# Mutating a minibinder against TsaE

Target, the bacterial tRNA threonylcarbamoyladenosine biosynthesis protein TsaE: MAIVSKSVNETHQAAEKILKGLKKGDVVFLNGDLGVGKTEMVKGFVKALGGSVDDVQSPTYLSALSYLIPNSFVVHVDFYKYKKSKSFMQSFIIEYLEQDPHLIFVEWGHEISSGFVVININEINGKRHISVLKNER

Starting binder, 65 residues: MSKREIWVAFLRALRRRFGREWARAETGFYRDPETGRTIYFRNDRDGNEYHFYYDPETKKFIEVR

The two are predicted to dock like this:
């Protein structure tokens, strides 16, 4: 699946479309450069799930944040500070999966993203090119 | 109560206590090796740390020092 976004609103609409293909318990990796729109994509997911966009912020300094949605929660993880520790990142994700979240969104976790849902966001000529890779395993 | 239900209850308790800033802190959990309990924590930007365990009989989070 590939989507081109020209605005924050279109990025949120892309998140809503992608959400329809996700299932409870999915770990969704968001890959892309600083400022490309990874956290804005998370806002789109939280809004589409019925949560509050105002709760969403970049977790880079804090490593992980949790957001309420109706009857559940989502986890928003940023591994920027832990980029070289694959075993830590894997264990961190496993521990949060044990709390049975609806979804886990992961920024800066590309090194452990194999076998999960991966969203790549690239800026090309002022537009966001959003691609989704799903592993059905 | 399922693990998800306990976590949702924790997040709701944080929202009641911390208001608008409830989500603007790191939250998580770890197993206390001495008691075997899951400890739920909140660490805010100002360096304040809050630790709790869940009491299934009262359905409340009890703050620990």
């Amino acid at each position: 699946m590939a989507i081109v976004s020209k605005s924050v609103n279109e990025t949120h609409q892309a998140a809503e479309k992608i959400l329809k293909g996700l299932k409870k318990g999915d770990v969704v990796f968001l890959n892309g450069d600083l400022g490309v729109g990874k956290t804005e994509m998370v806002k789109g997911f939280v809004k589409a799930l019925g949560g509050s966009v105002d709760d969403v912020q970049s977790p880079t300094y804090l490593s992980a944040l949790s957001y309420l949605i109706p009857n559940s929660f989502v986890v928003h993880v940023d591994f920027y500070k832990y980029k070289k520790s694959k075993s830590f990142m894997q264990s961190f994700i496993i521990e949060y999966l044990e709390q049975d979240p609806h979804l886990i969104f992961v920024e800066w976790g590309h090194e452990i993203s194999s076998g999960f849902v991966v969203i790549n966001i690239n800026e090309i000529n002022g537009k966001r090119h959003i691609s989704v890779l799903k592993n059905e395993r | 109560m399922s693990k998800r239900e306990i976590w949702v209850a924790f997040l709701r308790a944080l929202r009641r206590r911390f208001g608008r800033e409830w989500a603007r802190a790191e939250t998580g959990f770890y197993r206390d090796p001495e008691t075997g309990r899951t400890i739920y924590f909140r660490n805010d930007r100002d360096g304040n740390e809050y630790h709790f365990y869940y009491d299934p009989e009262t359905k409340k989070f009890i703050e620990v020092r």

The target's site includes a strand running from Ala64 to Leu68, nearby Ser72 and Phe73, a stretch from Asp54 to Leu62, and a patch from Glu95 to Asp100. The binder meets it with its first helix, first strand and loops.

All structures and binding effects here are model predictions, so experiments might show something different. Every mutation is in the binder, and each mutant is compared with the template, the best design so far.

## p.Glu26Asp/p.Asn43Asp

Problem: Binder strand residues Glu26 and Asn43 both meet target Leu62, the latter only faintly. Does p.Glu26Asp/p.Asn43Asp improve or worsen predicted binding?

Solution: It worsens it, and the mutant cannot be placed reliably. A shorter side chain at 26 or added negative charge at 43 could be responsible.

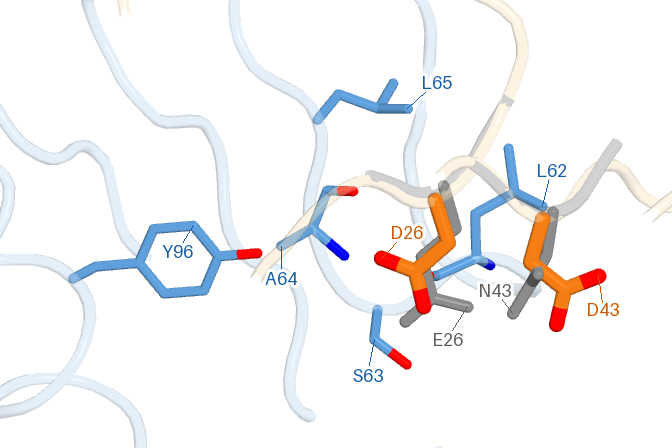
The p.Glu26Asp/p.Asn43Asp sites with target Leu62, Leu65 and Tyr96, showing old side chains in gray, new ones in orange and target residues in blue. Each close-up shows one of several predicted models, with close polar atoms joined by dashes; the text counts only contacts that most of the models share.

## p.Phe29Pro

Problem: Phe29, in the binder's first strand, rests against target Glu95 and Gln99. True or false: p.Phe29Pro is predicted to outperform the template.

Solution: False, it is predicted to underperform, with no dependable docking. Proline removes the aromatic surface and a backbone hydrogen-bond donor, probably harming both packing and the strand.

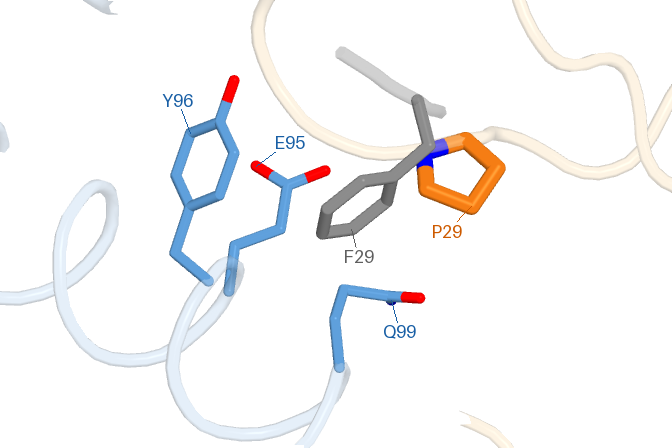
The p.Phe29Pro site with target Glu95, Tyr96 and Gln99.

## p.Val8Ile/p.Arg12Asn

Problem: On the binder's helix, Val8 contacts target Ser72 and Arg12 contacts target Leu68. What is the expected impact of p.Val8Ile/p.Arg12Asn on binding?

Solution: Negligible, most likely, so the template stays. Ile8 still meets Ser72, Asn12 only grazes Leu68, and binder Arg4 loses its packing with target Phe73. Both positions seem to have some latitude, though opposing effects could cancel.

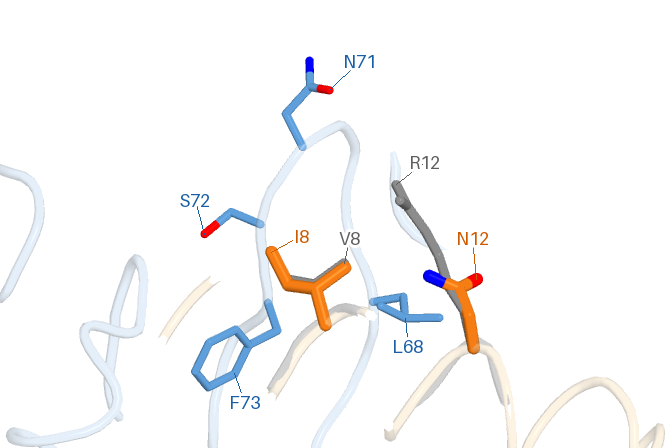
The p.Val8Ile/p.Arg12Asn sites with target Leu68, Asn71, Ser72 and Phe73.

## p.Gly28Pro/p.Arg45Tyr

Problem: Binder strand residue Gly28 brushes target Tyr96, while binder loop residue Arg45 hydrogen-bonds to target Gln57. Does p.Gly28Pro/p.Arg45Tyr help or hurt modelled binding?

Solution: It hurts, leaving the binder's position uncertain. Proline may distort the strand, or tyrosine may fail to replace arginine's bond.

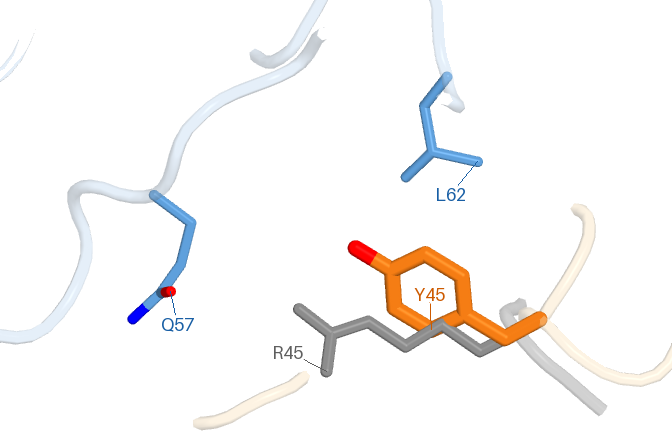
The p.Arg45Tyr site with target Gln57 and Leu62.

## p.Lys3Leu/p.Thr27Leu

Problem: Binder helix residue Lys3 skims target Glu98 and Gln99, and the backbone of binder strand residue Thr27 hydrogen-bonds to target Tyr96. True or false: p.Lys3Leu/p.Thr27Leu should beat the template in predicted binding.

Solution: False, it falls behind, and no trustworthy complex emerges. Leucine may be too bulky at 27, or the lost positive charge near Glu98 may matter.

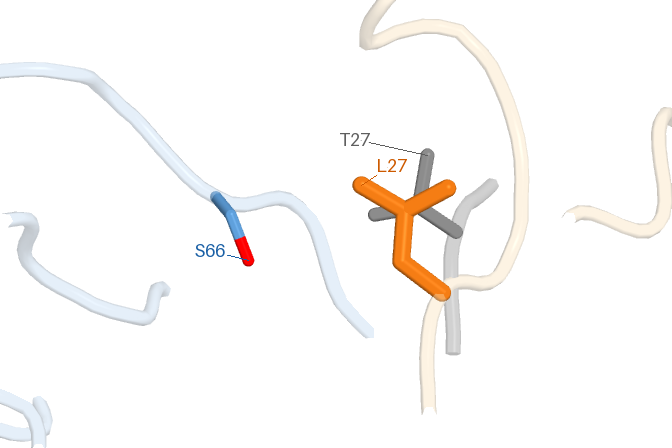
The p.Thr27Leu site with target Ser66.

## p.Arg24Leu

Problem: Binder loop residue Arg24 hydrogen-bonds to the backbone of target Asp54 and lies against target Gln57. How would you describe the predicted impact of p.Arg24Leu?

Solution: Negative, most likely, and the binding mode is unresolved. Leucine's side chain cannot donate a hydrogen bond and probably suits this polar patch poorly.

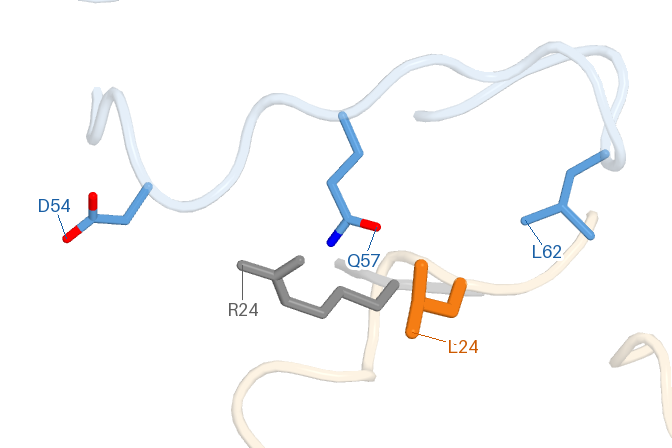
The p.Arg24Leu site with target Asp54, Gln57 and Leu62.

## p.Arg4Ala

Problem: Binder helix residue Arg4 presses against target Phe73 and forms a salt bridge with target Asp100. Does p.Arg4Ala strengthen or weaken predicted binding?

Solution: It weakens it, with no convincing placement. Alanine has neither the charge nor the reach of arginine, so the helix probably loses an anchor.

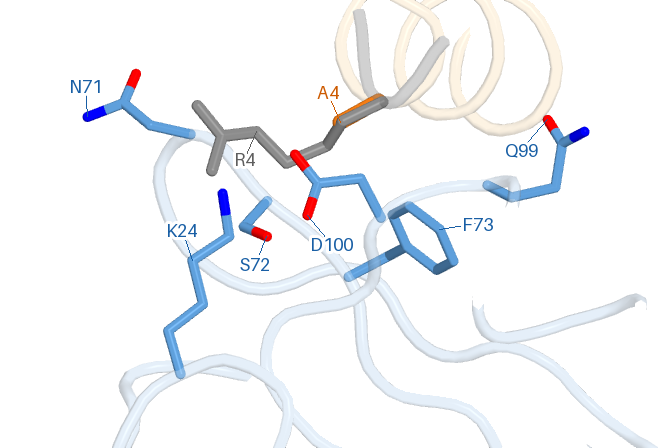
The p.Arg4Ala site with target Phe73, Gln99 and Asp100.

## p.Asn43Asp

Problem: Asn43, in the binder's second strand, makes only glancing contact with target Leu62. True or false: p.Asn43Asp alone is expected to outperform the template.

Solution: False, it is expected to underperform, and its docking is unreliable. So faint a contact explains little, though added negative charge may be unwelcome. This mutation could account for the earlier decline with p.Glu26Asp/p.Asn43Asp.

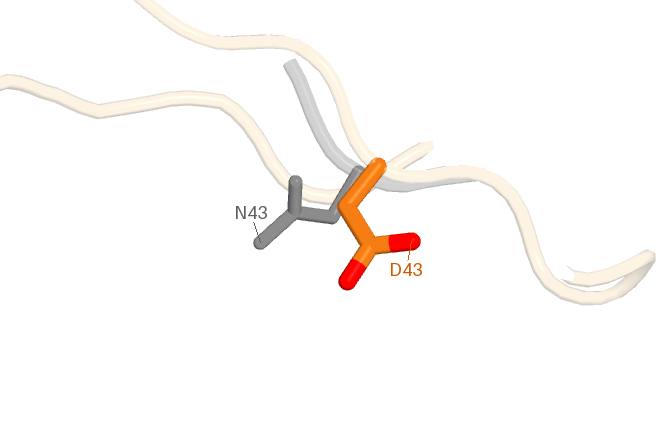
The p.Asn43Asp site, with no target residue close enough to be drawn.

## p.Arg4Ile/p.Trp22Ile

Problem: Binder Arg4 engages target Phe73 and Asp100. Binder loop residue Trp22 hydrogen-bonds to target Asp55 and lies against target Tyr67 and Leu68. What impact is p.Arg4Ile/p.Trp22Ile predicted to have?

Solution: Negative, most likely, with no clear bound arrangement. Isoleucine can supply neither the salt bridge nor the ring's hydrogen bond, and either loss could matter.

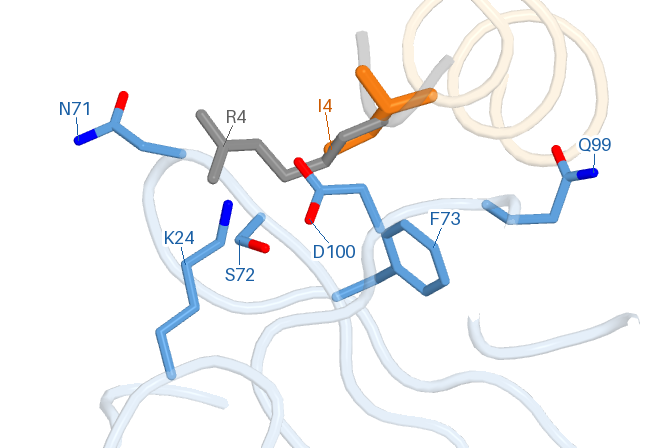
The p.Arg4Ile site with target Phe73, Gln99 and Asp100.

## p.Arg15Met/p.Thr27Met

Problem: Binder helix residue Arg15 leans on target Leu68, and binder Thr27 bonds through its backbone to target Tyr96. Does p.Arg15Met/p.Thr27Met improve or worsen computed binding?

Solution: It worsens it, and the complex is poorly defined. Methionine may be too long at 27, or an inadequate substitute for charged arginine at 15.

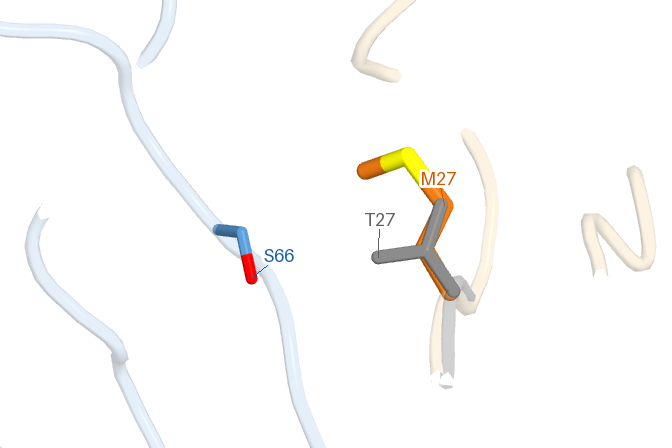
The p.Thr27Met site with target Ser66, shown with the mutant laid onto the template's pose.

## p.Trp7Tyr

Problem: Binder helix residue Trp7 sits against target Phe73. True or false: p.Trp7Tyr is predicted to bind better than the template.

Solution: True, by a wide margin, and this mutant becomes the template. Tyr7 keeps Phe73 and also reaches target Gln99. Binder Glu26 trades target Leu62 for a hydrogen bond to target Tyr96, while binder Thr27 loses its bond to Tyr96 and binder Phe29 leaves target Glu95. The smaller, hydroxyl-tipped ring probably fits this partly aromatic, partly polar surface better.

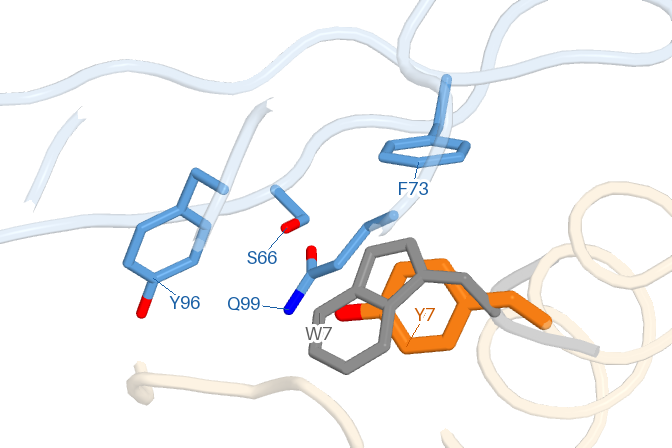
The p.Trp7Tyr site with target Ser66, Phe73, Tyr96 and Gln99.

## p.Arg20Lys/p.Asn43Lys

Problem: In the new template, neither binder loop residue Arg20 nor binder Asn43 has a lasting target contact. How would you describe the expected impact of p.Arg20Lys/p.Asn43Lys?

Solution: Positive, most likely, and both mutations are carried forward. Lys20 stays clear of the target, and Lys43 just brushes target Leu62. Binder Glu26 returns from target Tyr96 to Leu62, and binder Thr27 and Phe29 regain target Tyr96 and Glu95, respectively. A preference for positive charge at 43 would fit the aspartate result, but neither lysine can be credited alone.

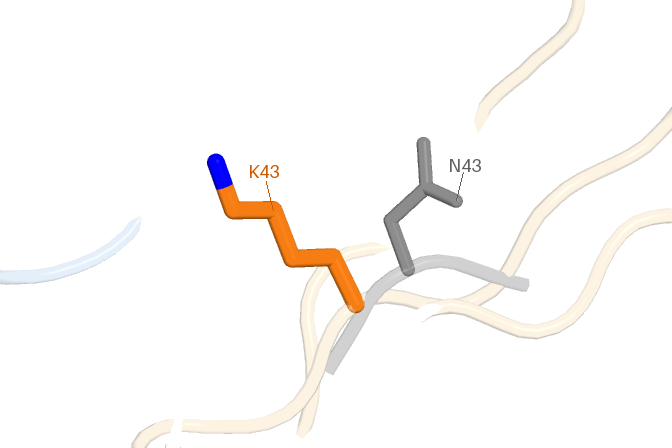
The p.Asn43Lys site, with no target residue near enough to appear.

## p.Arg15Thr

Problem: Arg15, on the binder's helix, still lies against target Leu68. Does p.Arg15Thr help or hurt predicted binding?

Solution: It hurts badly, and the binder cannot be docked with confidence. Threonine is probably too short to cover Leu68, and it is also less favorable in a helix.

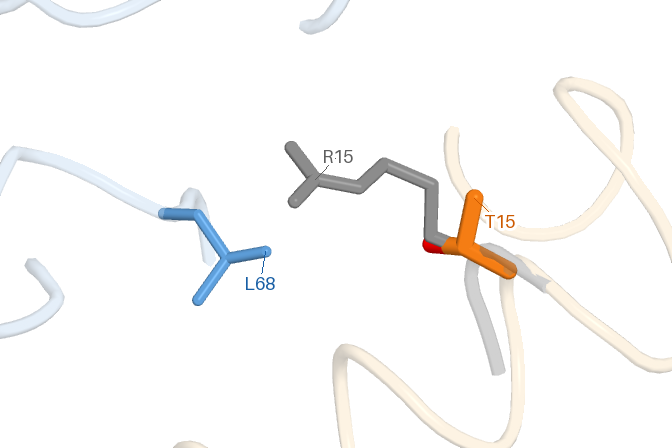
The p.Arg15Thr site with target Leu68.

## p.Val8Met/p.Ala25Phe

Problem: Binder Val8 contacts target Ser72, while binder loop residue Ala25 lightly meets target Gln57, Leu62, Ala64 and Leu65. True or false: p.Val8Met/p.Ala25Phe should outperform the template in modelled binding.

Solution: False, it does far worse. Met8 spreads across target Leu68, Asn71, Ser72 and Phe73, Phe25 makes only light contacts, and binder Arg24 gains a backbone hydrogen bond to Gln57. However, binder Arg12 and Arg15 lose Leu68, and binder Tyr7 loses target Gln99. Extra bulk at either position may displace the helix, so new contacts need not mean a better fit.

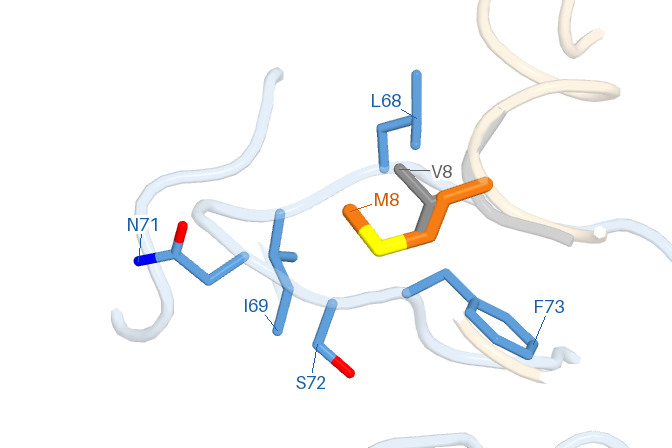
The p.Val8Met site with target Leu68, Asn71, Ser72 and Phe73.

## p.Leu11Glu

Problem: Binder helix residue Leu11 nestles among target Ser66, Leu68 and Phe73. What is the predicted impact of p.Leu11Glu?

Solution: Strongly negative, most likely, with no credible placement. Burying a charge against this largely hydrophobic patch is probably costly.

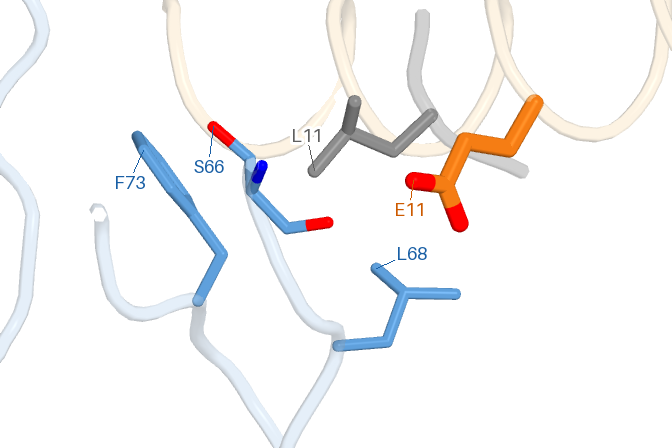
The p.Leu11Glu site with target Ser66, Leu68 and Phe73.

## p.Val8Asp

Problem: Val8, on the binder's helix, rests against target Ser72. Does p.Val8Asp improve or worsen expected binding?

Solution: It worsens it greatly, and the binding mode is uncertain. Since isoleucine is tolerated in an earlier double mutant, the position seems to prefer a compact nonpolar side chain to a charged one.

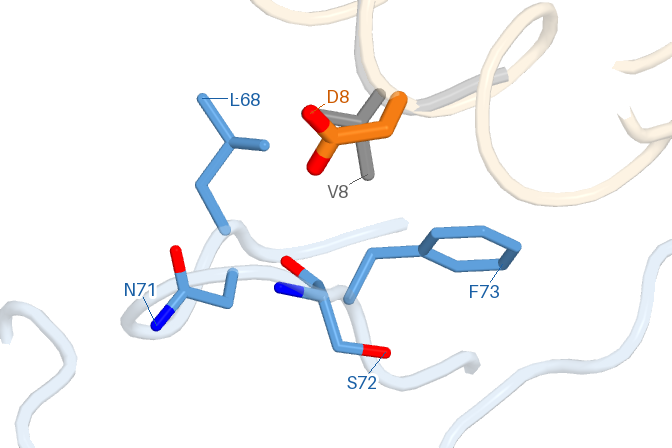
The p.Val8Asp site with target Leu68, Asn71, Ser72 and Phe73.

## p.Thr27Val

Problem: Binder Thr27 pairs backbone to backbone with target Ala64, hydrogen-bonds to target Ser66, and bonds through its backbone to target Tyr96. True or false: p.Thr27Val is predicted to outperform the template.

Solution: True, and it becomes the template. Val27 keeps the backbone bonds and replaces the hydrogen bond to Ser66 with nonpolar packing. Valine matches threonine's size and favors strands, which may explain why it fares better than the mutants carrying the longer leucine or methionine.

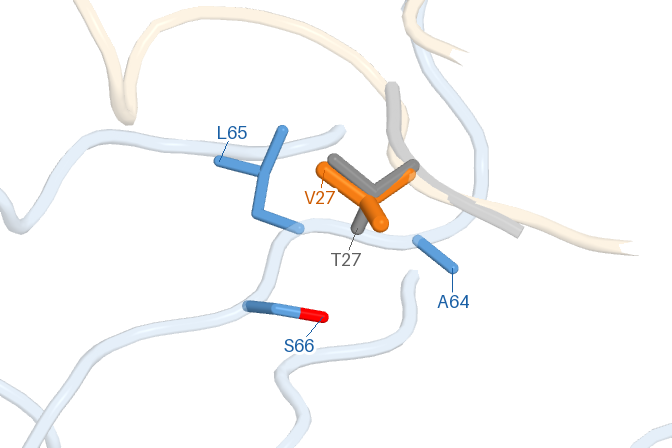
The p.Thr27Val site with target Ala64, Leu65 and Ser66.

## p.Trp22Thr

Problem: Binder Trp22 hydrogen-bonds to target Asp55 and covers target Tyr67 and Leu68. How would you describe the computed impact of p.Trp22Thr?

Solution: Strongly negative, most likely. Thr22 holds no lasting target contact, and binder Arg15 leaves Leu68 for a salt bridge with Asp55. That bridge apparently cannot make up for the large ring.

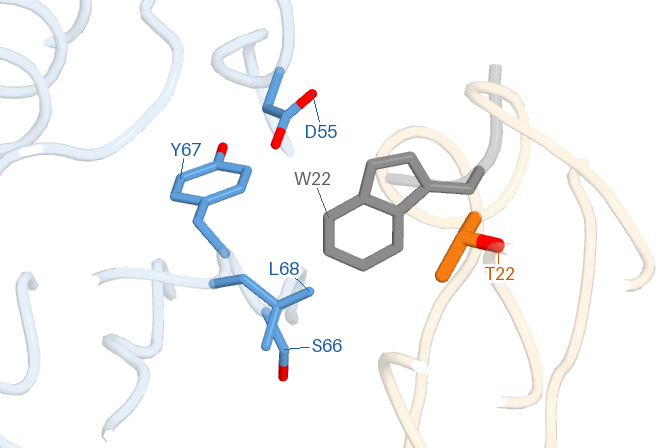
The p.Trp22Thr site with target Asp55, Tyr67 and Leu68.

## What TsaE wants from a binder

The best design carries p.Trp7Tyr/p.Arg20Lys/p.Thr27Val/p.Asn43Lys. It is predicted to bind far better than the starting binder, with a confidently modelled interface.

Its sequence: MSKREIYVAFLRALRRRFGKEWARAEVGFYRDPETGRTIYFRKDRDGNEYHFYYDPETKKFIEVR

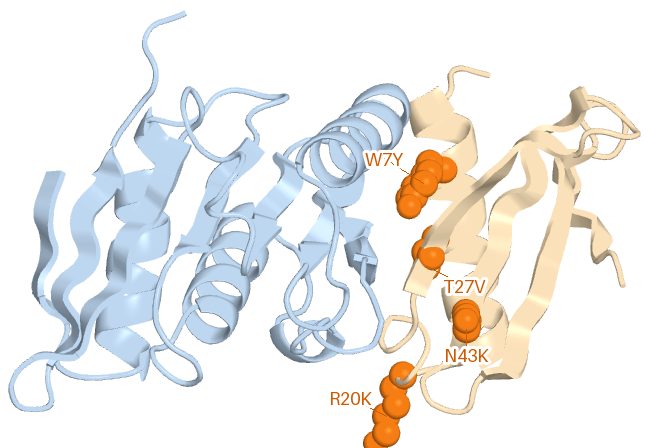
The whole final complex, with the target pale blue, the binder pale orange and the side chains that differ from the start as orange spheres.

On the binder's helix, the predictions favor Arg4 for its salt bridge to target Asp100, and Tyr7, which meets target Phe73 and Gln99 and in this design hydrogen-bonds to target Ser66. They also favor a compact nonpolar residue at 8, with Leu11 and the long Arg15 covering target Leu68.

In the binder's loops and strands, they favor Trp22 against target Asp55, Tyr67 and Leu68, Arg24 beside target Gln57, a small branched Val27 pairing with the target's strand, and Phe29 against target Glu95, Tyr96 and Gln99. The lysines at 20 and 43 are supported only as a pair.

The predictions argue against acidic residues at binder positions 8, 11 and 43, proline in the first strand, and small side chains at 4, 15 and 22. Less certainly, since the evidence comes from double mutants, they also discourage extra bulk at 8, 25 and 27.